# Design review of a minibinder against an MBL fold metallo-hydrolase

The target was an MBL fold metallo-hydrolase, or possibly one domain of it.

Target sequence: MSHRTDSLPESMPEGVLRRAADGSHWRTAGHTATGEQLYVLDGTPIETCPVWVRERETLLVDLTGGPLTTVAEGAAA

Starting binder, 79 residues: SPEEEAKRIIKEAKEFVEKLIKKSFKDLKNLKKQVKWILKLLKRRLSSEKDFEEAVREIRELFEKYGLDFDEVYRDFLQ

Computed backbone of the complex, before any changes:
């Protein structure tokens, strides 16, 4: 039984909050032509930011010191 | 052309930083972090030192317009 469903986790929607190893927070912001995840710093208005503000995951990992992890966004007290 | 591209990037950076200042006026720590990141992006994107220095000047003027200390952010960026 072969299925062709869209269940690929690498393709995240825009606006997903992630934390870098240095404690900084980033939002997913589309992908490069080769499929690399792009980010903006959290607090960046994605819909109005200049295109060149978006940065590749590999550069972010290098600049911030380690891999990013997804942060659950819930109501916090 | 490279010159027109640089002018466009500088204009967009100025407009974007002003929007950030207006949104983050009471959260200076976050604003400084965002502007430091923008300076790093500008340094990579603008091929000439002259164009980068123009961008820095424009952003400094924005900080002064809103009574904010740009020298602290720039000093931190240079580290």

The target's site comprised strand residues Trp26 and Leu41, a loop from Asp42 to Pro50, helical Trp52 and Val53, and then Arg54, Glu55, Leu60 and Leu63. Initially, the binder's first helix lay against the loop and target Trp52, while its second reached from the strands to target Glu55. Below, residues are the binder's unless marked as the target's.

All structures and binding effects were predicted by computation, and none was measured.

## S24Y and L62V

S24Y with L62V gave a large predicted gain over the start and became the running best. On helix 1, Ser24 had made no lasting contact, whereas Tyr24 hydrogen-bonded to the backbone of target Gly43, as Lys23 now did too. Ile38 also gained packing against target Trp52 and Val53. Position 62, on helix 3, stayed off the interface, so tyrosine's longer reach seemed the likelier, though unproven, cause.

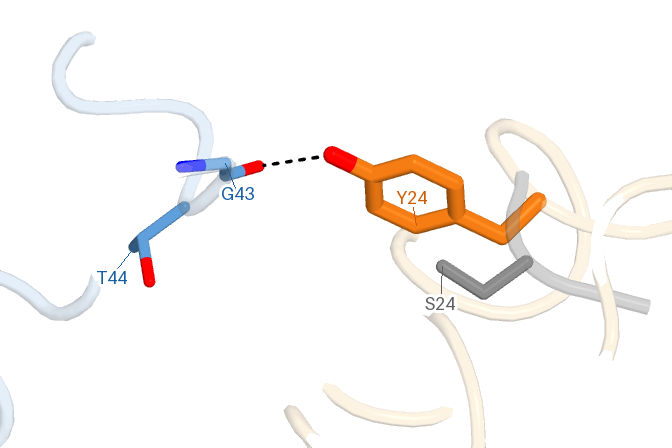
S24Y near target Gly43 and Thr44, with the old side chain gray, the new one orange and target residues blue. Each close-up shows one of several predicted models, with close polar atoms joined by dashes; the text counts only contacts that most of the models share.

## L41Y and R45E

Predicted affinity was lower with L41Y and R45E, both on helix 2. Tyr41 kept leucine's contact with target Trp52, but Glu45 lost arginine's. Ile9 and Glu12 also disengaged from that tryptophan, suggesting a disturbed fit around its ring.

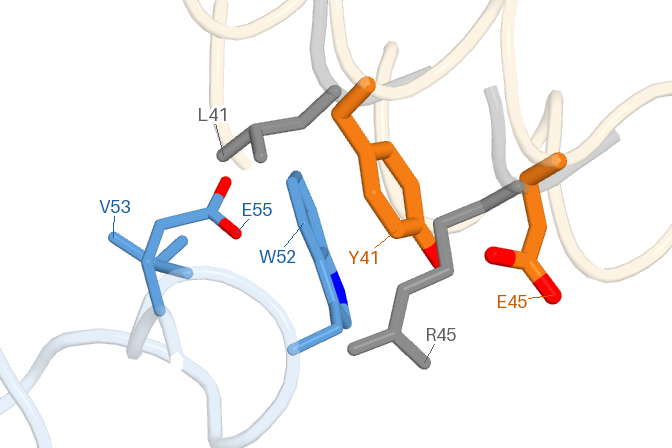
L41Y and R45E beside target Trp52, Val53 and Glu55.

## K19H and L20Y

K19H and L20Y brought a large predicted loss. Leu20 had rested against target Pro45, while the bulkier Tyr20 only grazed target Asp42 and Gly43. His19 lost lysine's faint contact with target Thr48. Helix 1 probably fitted the loop less closely.

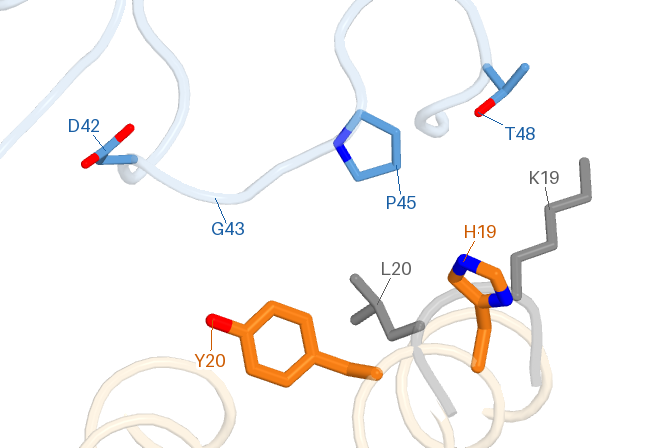
L20Y and K19H with target Asp42, Gly43, Pro45 and Thr48.

## A13Y and F16L

A13Y with F16L was predicted to impair binding greatly. Ala13 had sat against target Trp52, and Phe16 against target Thr44, Pro45, Thr48, Cys49, Pro50 and Val53. The variant could not be placed reliably, so crowding at 13 and an unfilled space at 16 remained conjectures.

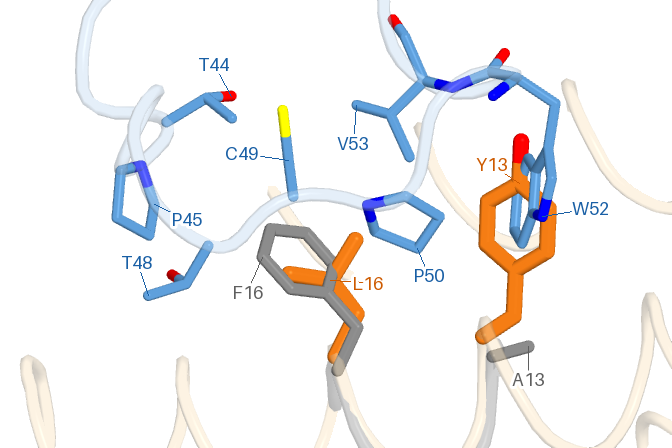
F16L and A13Y laid onto the earlier pose, with target residues including Pro45, Pro50 and Trp52.

## K14R and K19E

The predicted effect of K14R and K19E was positive, and both joined the running best. Where Lys19 had only brushed target Thr48, Glu19 formed a hydrogen bond, plausibly because a carboxylate readily accepts one from threonine. Position 14 made no stable contact either way. Elsewhere, Trp37 gained packing with target Glu55, while Lys23 left target Pro45.

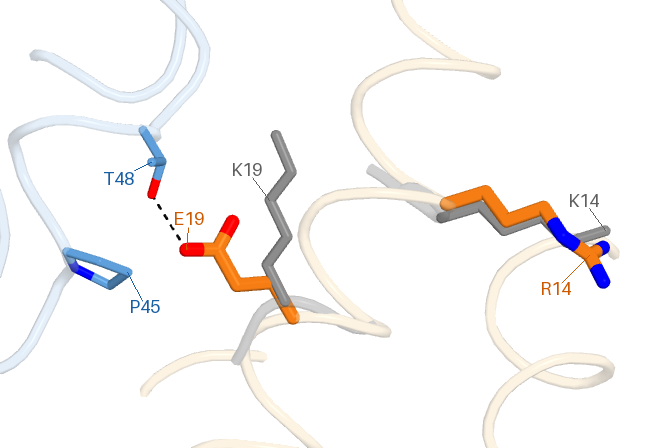
K19E and K14R, shown with target Pro45 and Thr48.

## Q34Y and R45E

Q34Y and R45E left predicted affinity much lower. On helix 2, Gln34 had hydrogen-bonded to target Thr44 and the backbone of target Asp42. Tyr34 kept the backbone bond and packed against target Leu41, but lost the threonine bond, perhaps because a ring could not mimic the flexible amide. Glu45 still touched target Trp52, though with its charge reversed near target Glu55.

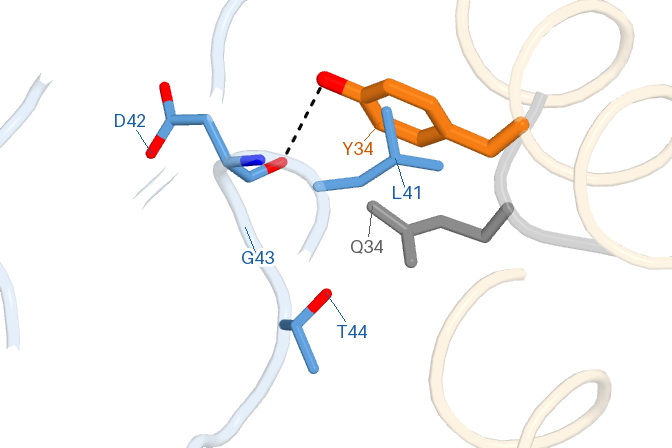
Q34Y among target Leu41, Asp42, Gly43 and Thr44.

## K23S and L41M

A predicted loss followed K23S and L41M. The short Ser23 lacked lysine's hydrogen bond to the backbone of target Gly43, while Met41 kept leucine's contacts with target Trp52, Val53 and Glu55. That missing bond and reduced Phe16 packing may have outweighed new bonds from Arg45 to the target's backbone.

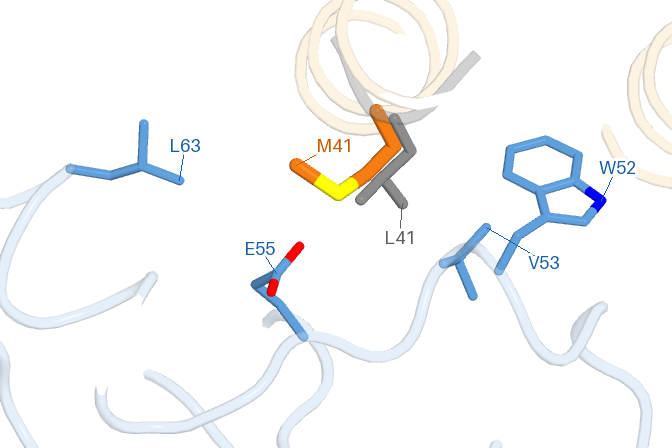
L41M with target Trp52, Val53, Glu55 and Leu63.

## E12L and L42S

E12L and L42S had a strongly negative predicted effect. Leu12 touched target Trp52 but could not replace glutamate's hydrogen bond to it. Ser42 scarcely reached the same ring, which Leu42 had packed against. The tryptophan apparently lost polar and nonpolar support at once.

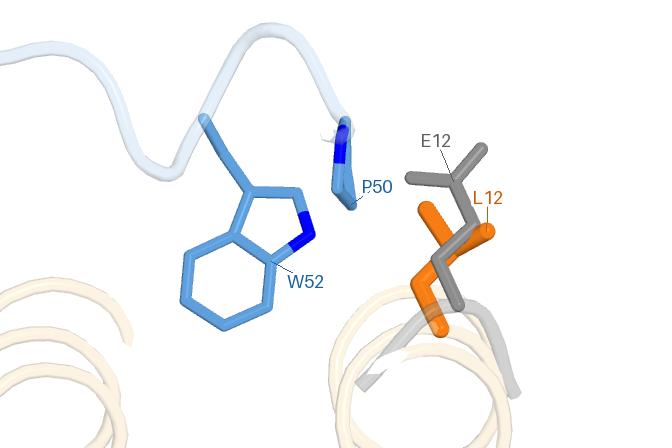
E12L beside target Pro50 and Trp52.

## K7Q and E19I

With K7Q and E19I, predicted affinity was essentially unchanged, and the running best stood. Position 7 remained off the interface. Ile19 exchanged the hydrogen bond to target Thr48 for glancing contacts with target Pro45 and Thr48, suggesting that this bond was dispensable.

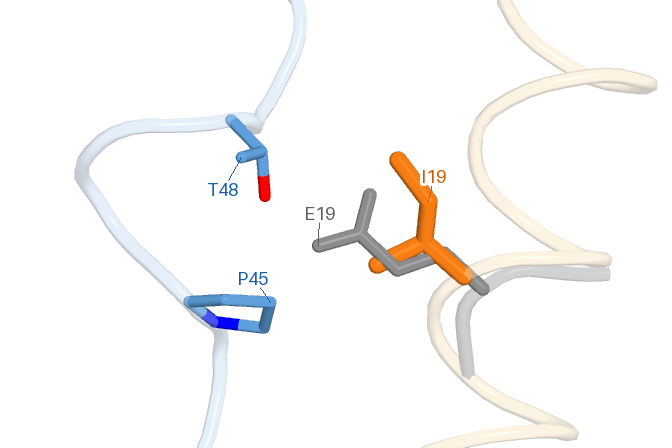
E19I near target Pro45 and Thr48.

## K23I and W37Y

K23I with W37Y was predicted to impair binding. Ile23 traded the bond to target Gly43 for packing against target Pro45. Tyr37 retained target Trp26 and Leu41 and hydrogen-bonded to target Asp22 and Ser24, but gave up tryptophan's contacts with target Glu55, Leu60 and Leu63. The new polar contacts seemingly did not compensate.

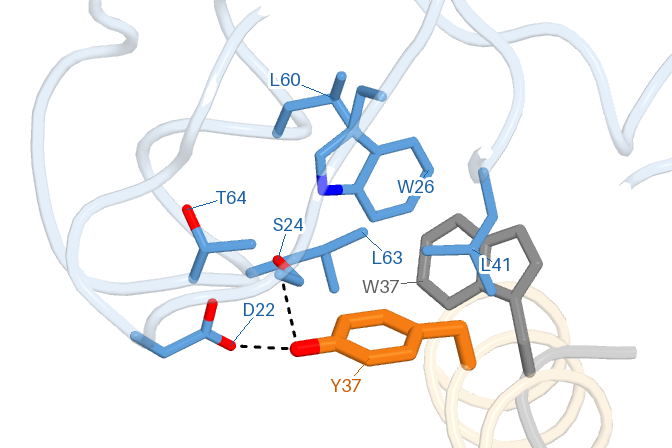
W37Y amid target residues including Asp22, Ser24, Trp26, Leu60 and Leu63.

## L20I and K23E

L20I and K23E produced a predicted loss. Ile20 preserved the packing against target Pro45, but Glu23 lost the bond to target Gly43. Glutamate cannot donate to a backbone carbonyl as lysine can, which may explain the result.

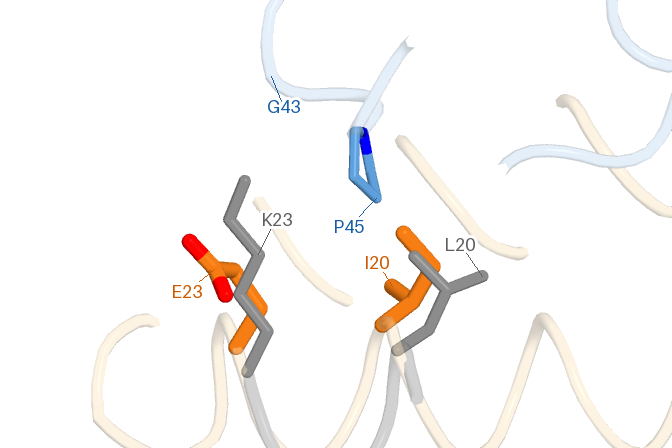
L20I and K23E beside target Gly43 and Pro45.

## E19L and I38Y

For E19L with I38Y, the predicted effect was negative. Leu19 lost the bond to target Thr48, as the tolerated Ile19 had. Tyr38 kept isoleucine's packing against target Trp52 and Val53 and bonded to target Thr44, while Gln34 lost its own bond there. The larger ring may have displaced a better partner.

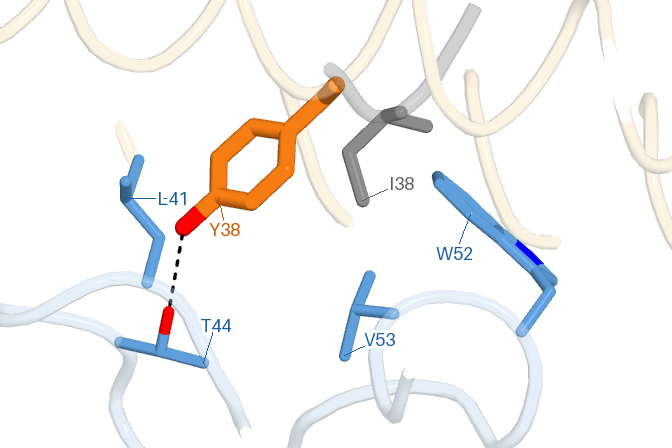
I38Y with target Leu41, Thr44, Trp52 and Val53.

## E12M and F16I

Predicted affinity was far lower after E12M and F16I. Of phenylalanine's broad footprint, Ile16 retained only target Thr44. Met12 lay against target Pro50 and Trp52 without glutamate's hydrogen bond. Hydrophobic character alone appeared insufficient for this pair.

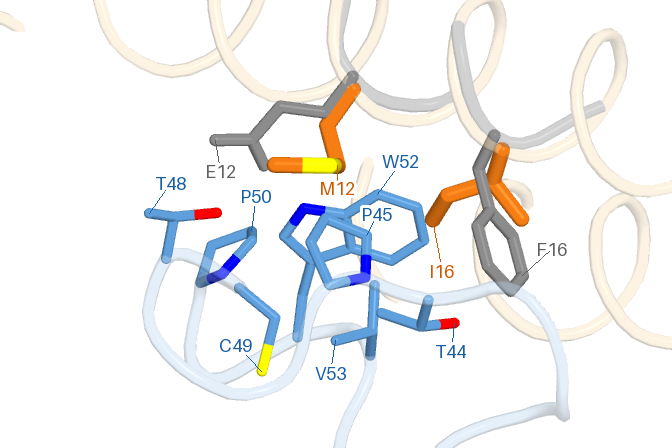
F16I and E12M near target Thr44, Pro50 and Trp52, with the old binder laid onto the new pose.

## N30E and R44L

N30E and R44L were predicted to improve binding and entered the running best. On helix 2, Glu30 lightly touched target Asp42 and Gly43, where Asn30 had made no lasting contact. Leu44 gave up arginine's salt bridge to target Glu55 and only brushed target Leu63. Arg45 took over that bridge and bonded to the backbone of target Trp52 and Arg54, so the benefit may have been indirect.

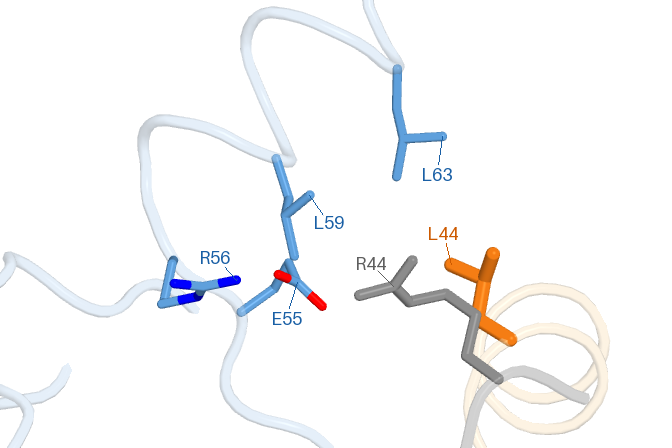
R44L with target Glu55, Arg56, Leu59 and Leu63.

## Y24G and Q34I

Y24G and Q34I led to a large predicted loss. Gly24 lost the bond to target Gly43, and Ile34 packed against target Leu41 and Gly43 without glutamine's hydrogen bonds. Both helices thus lost polar links to the loop, and glycine may also have weakened helix 1.

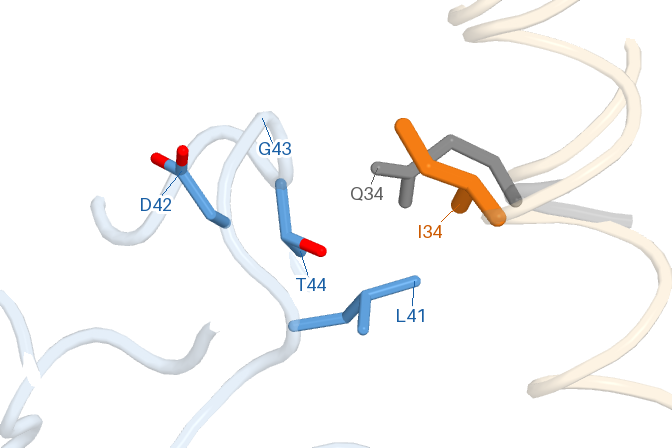
Q34I beside target Leu41, Asp42, Gly43 and Thr44.

## K23Y and Q34T

The predicted effect of K23Y and Q34T was strongly negative. Neither Tyr23 nor its neighbor Tyr24 held a bond to target Gly43. Thr34 kept only the packing against target Leu41; although polar, it was probably too short to reach glutamine's hydrogen-bond partners.

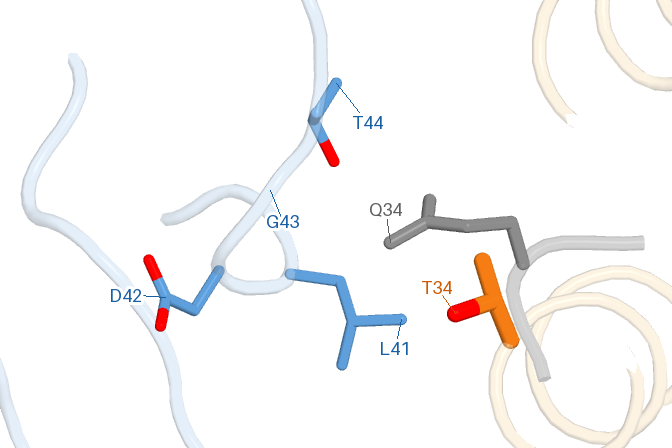
Q34T with target Leu41, Asp42, Gly43 and Thr44.

## E12R and F16H

E12R and F16H were predicted to impair binding severely. Arg12 bonded to the backbone of target Thr48 instead of to target Trp52. His16 kept target Pro45, Cys49 and Pro50 but lost target Thr44, Thr48 and Val53. Its smaller, more polar ring likely filled this surface less well.

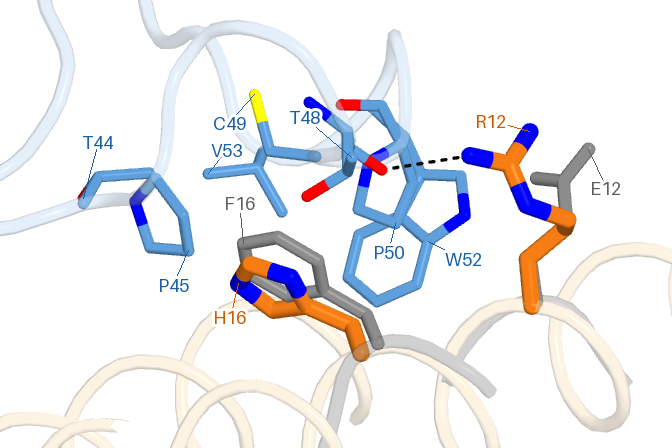
F16H and E12R among target residues including Pro45, Thr48, Pro50 and Trp52.

## W37Y and R45K

W37Y and R45K lowered predicted affinity. Tyr37 again bonded to target Asp22 while losing target Leu60 and Leu63. Lys45 kept the salt bridge and the packing against target Trp52 but lost arginine's backbone bonds, suggesting that charge was only part of arginine's role.

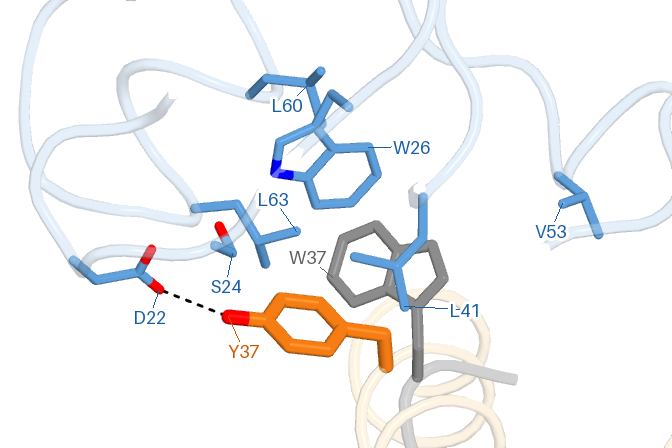
W37Y with target residues including Asp22, Trp26, Leu41, Leu60 and Leu63.

## S24Y, L62V, K14R, K19E, N30E and R44L together

The best design overall carried these six changes and showed a large predicted gain over the start, with a confidently modelled interface.

Final binder: SPEEEAKRIIKEAREFVEELIKKYFKDLKELKKQVKWILKLLKLRLSSEKDFEEAVREIREVFEKYGLDFDEVYRDFLQ

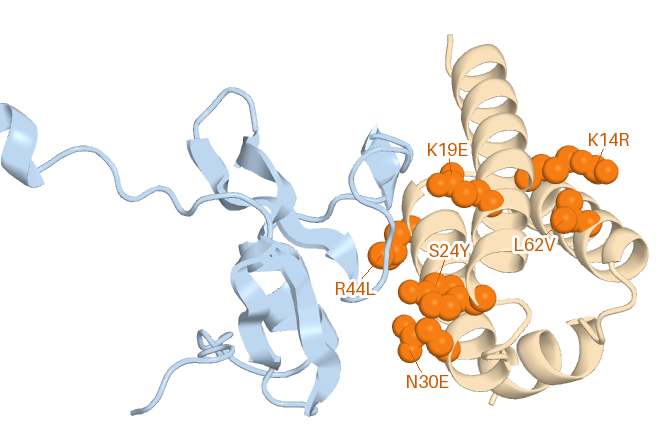
The final complex, with the target pale blue, the binder pale orange and changed side chains as orange spheres.

## What this target wants from a binder

Because changes came in pairs, preferences at single positions were inferred. The predictions favored large aromatics at two places: Phe16 across the target's loop and Trp37 across target Trp26, Leu41, Leu60 and Leu63. Around target Trp52 and Val53, they favored the aliphatic Ile9, Ala13, Ile38, Leu41 and Leu42, with Glu12 hydrogen-bonding to the tryptophan.

Along the loop, they favored Leu20 against target Pro45 and long side chains able to hydrogen-bond: Lys23 and Tyr24 to target Gly43, and Gln34 to target Asp42 and Thr44. Arg45 suited target Glu55 and the nearby backbone. Position 19 tolerated isoleucine, and position 44 did not need a salt bridge.

The predictions argued most against replacing Glu12, Phe16 or Gln34, since every such variant suffered a large loss. They also disfavored variants that replaced Lys23 or Arg45, or put tyrosine at positions 13, 20, 37, 38 or 41.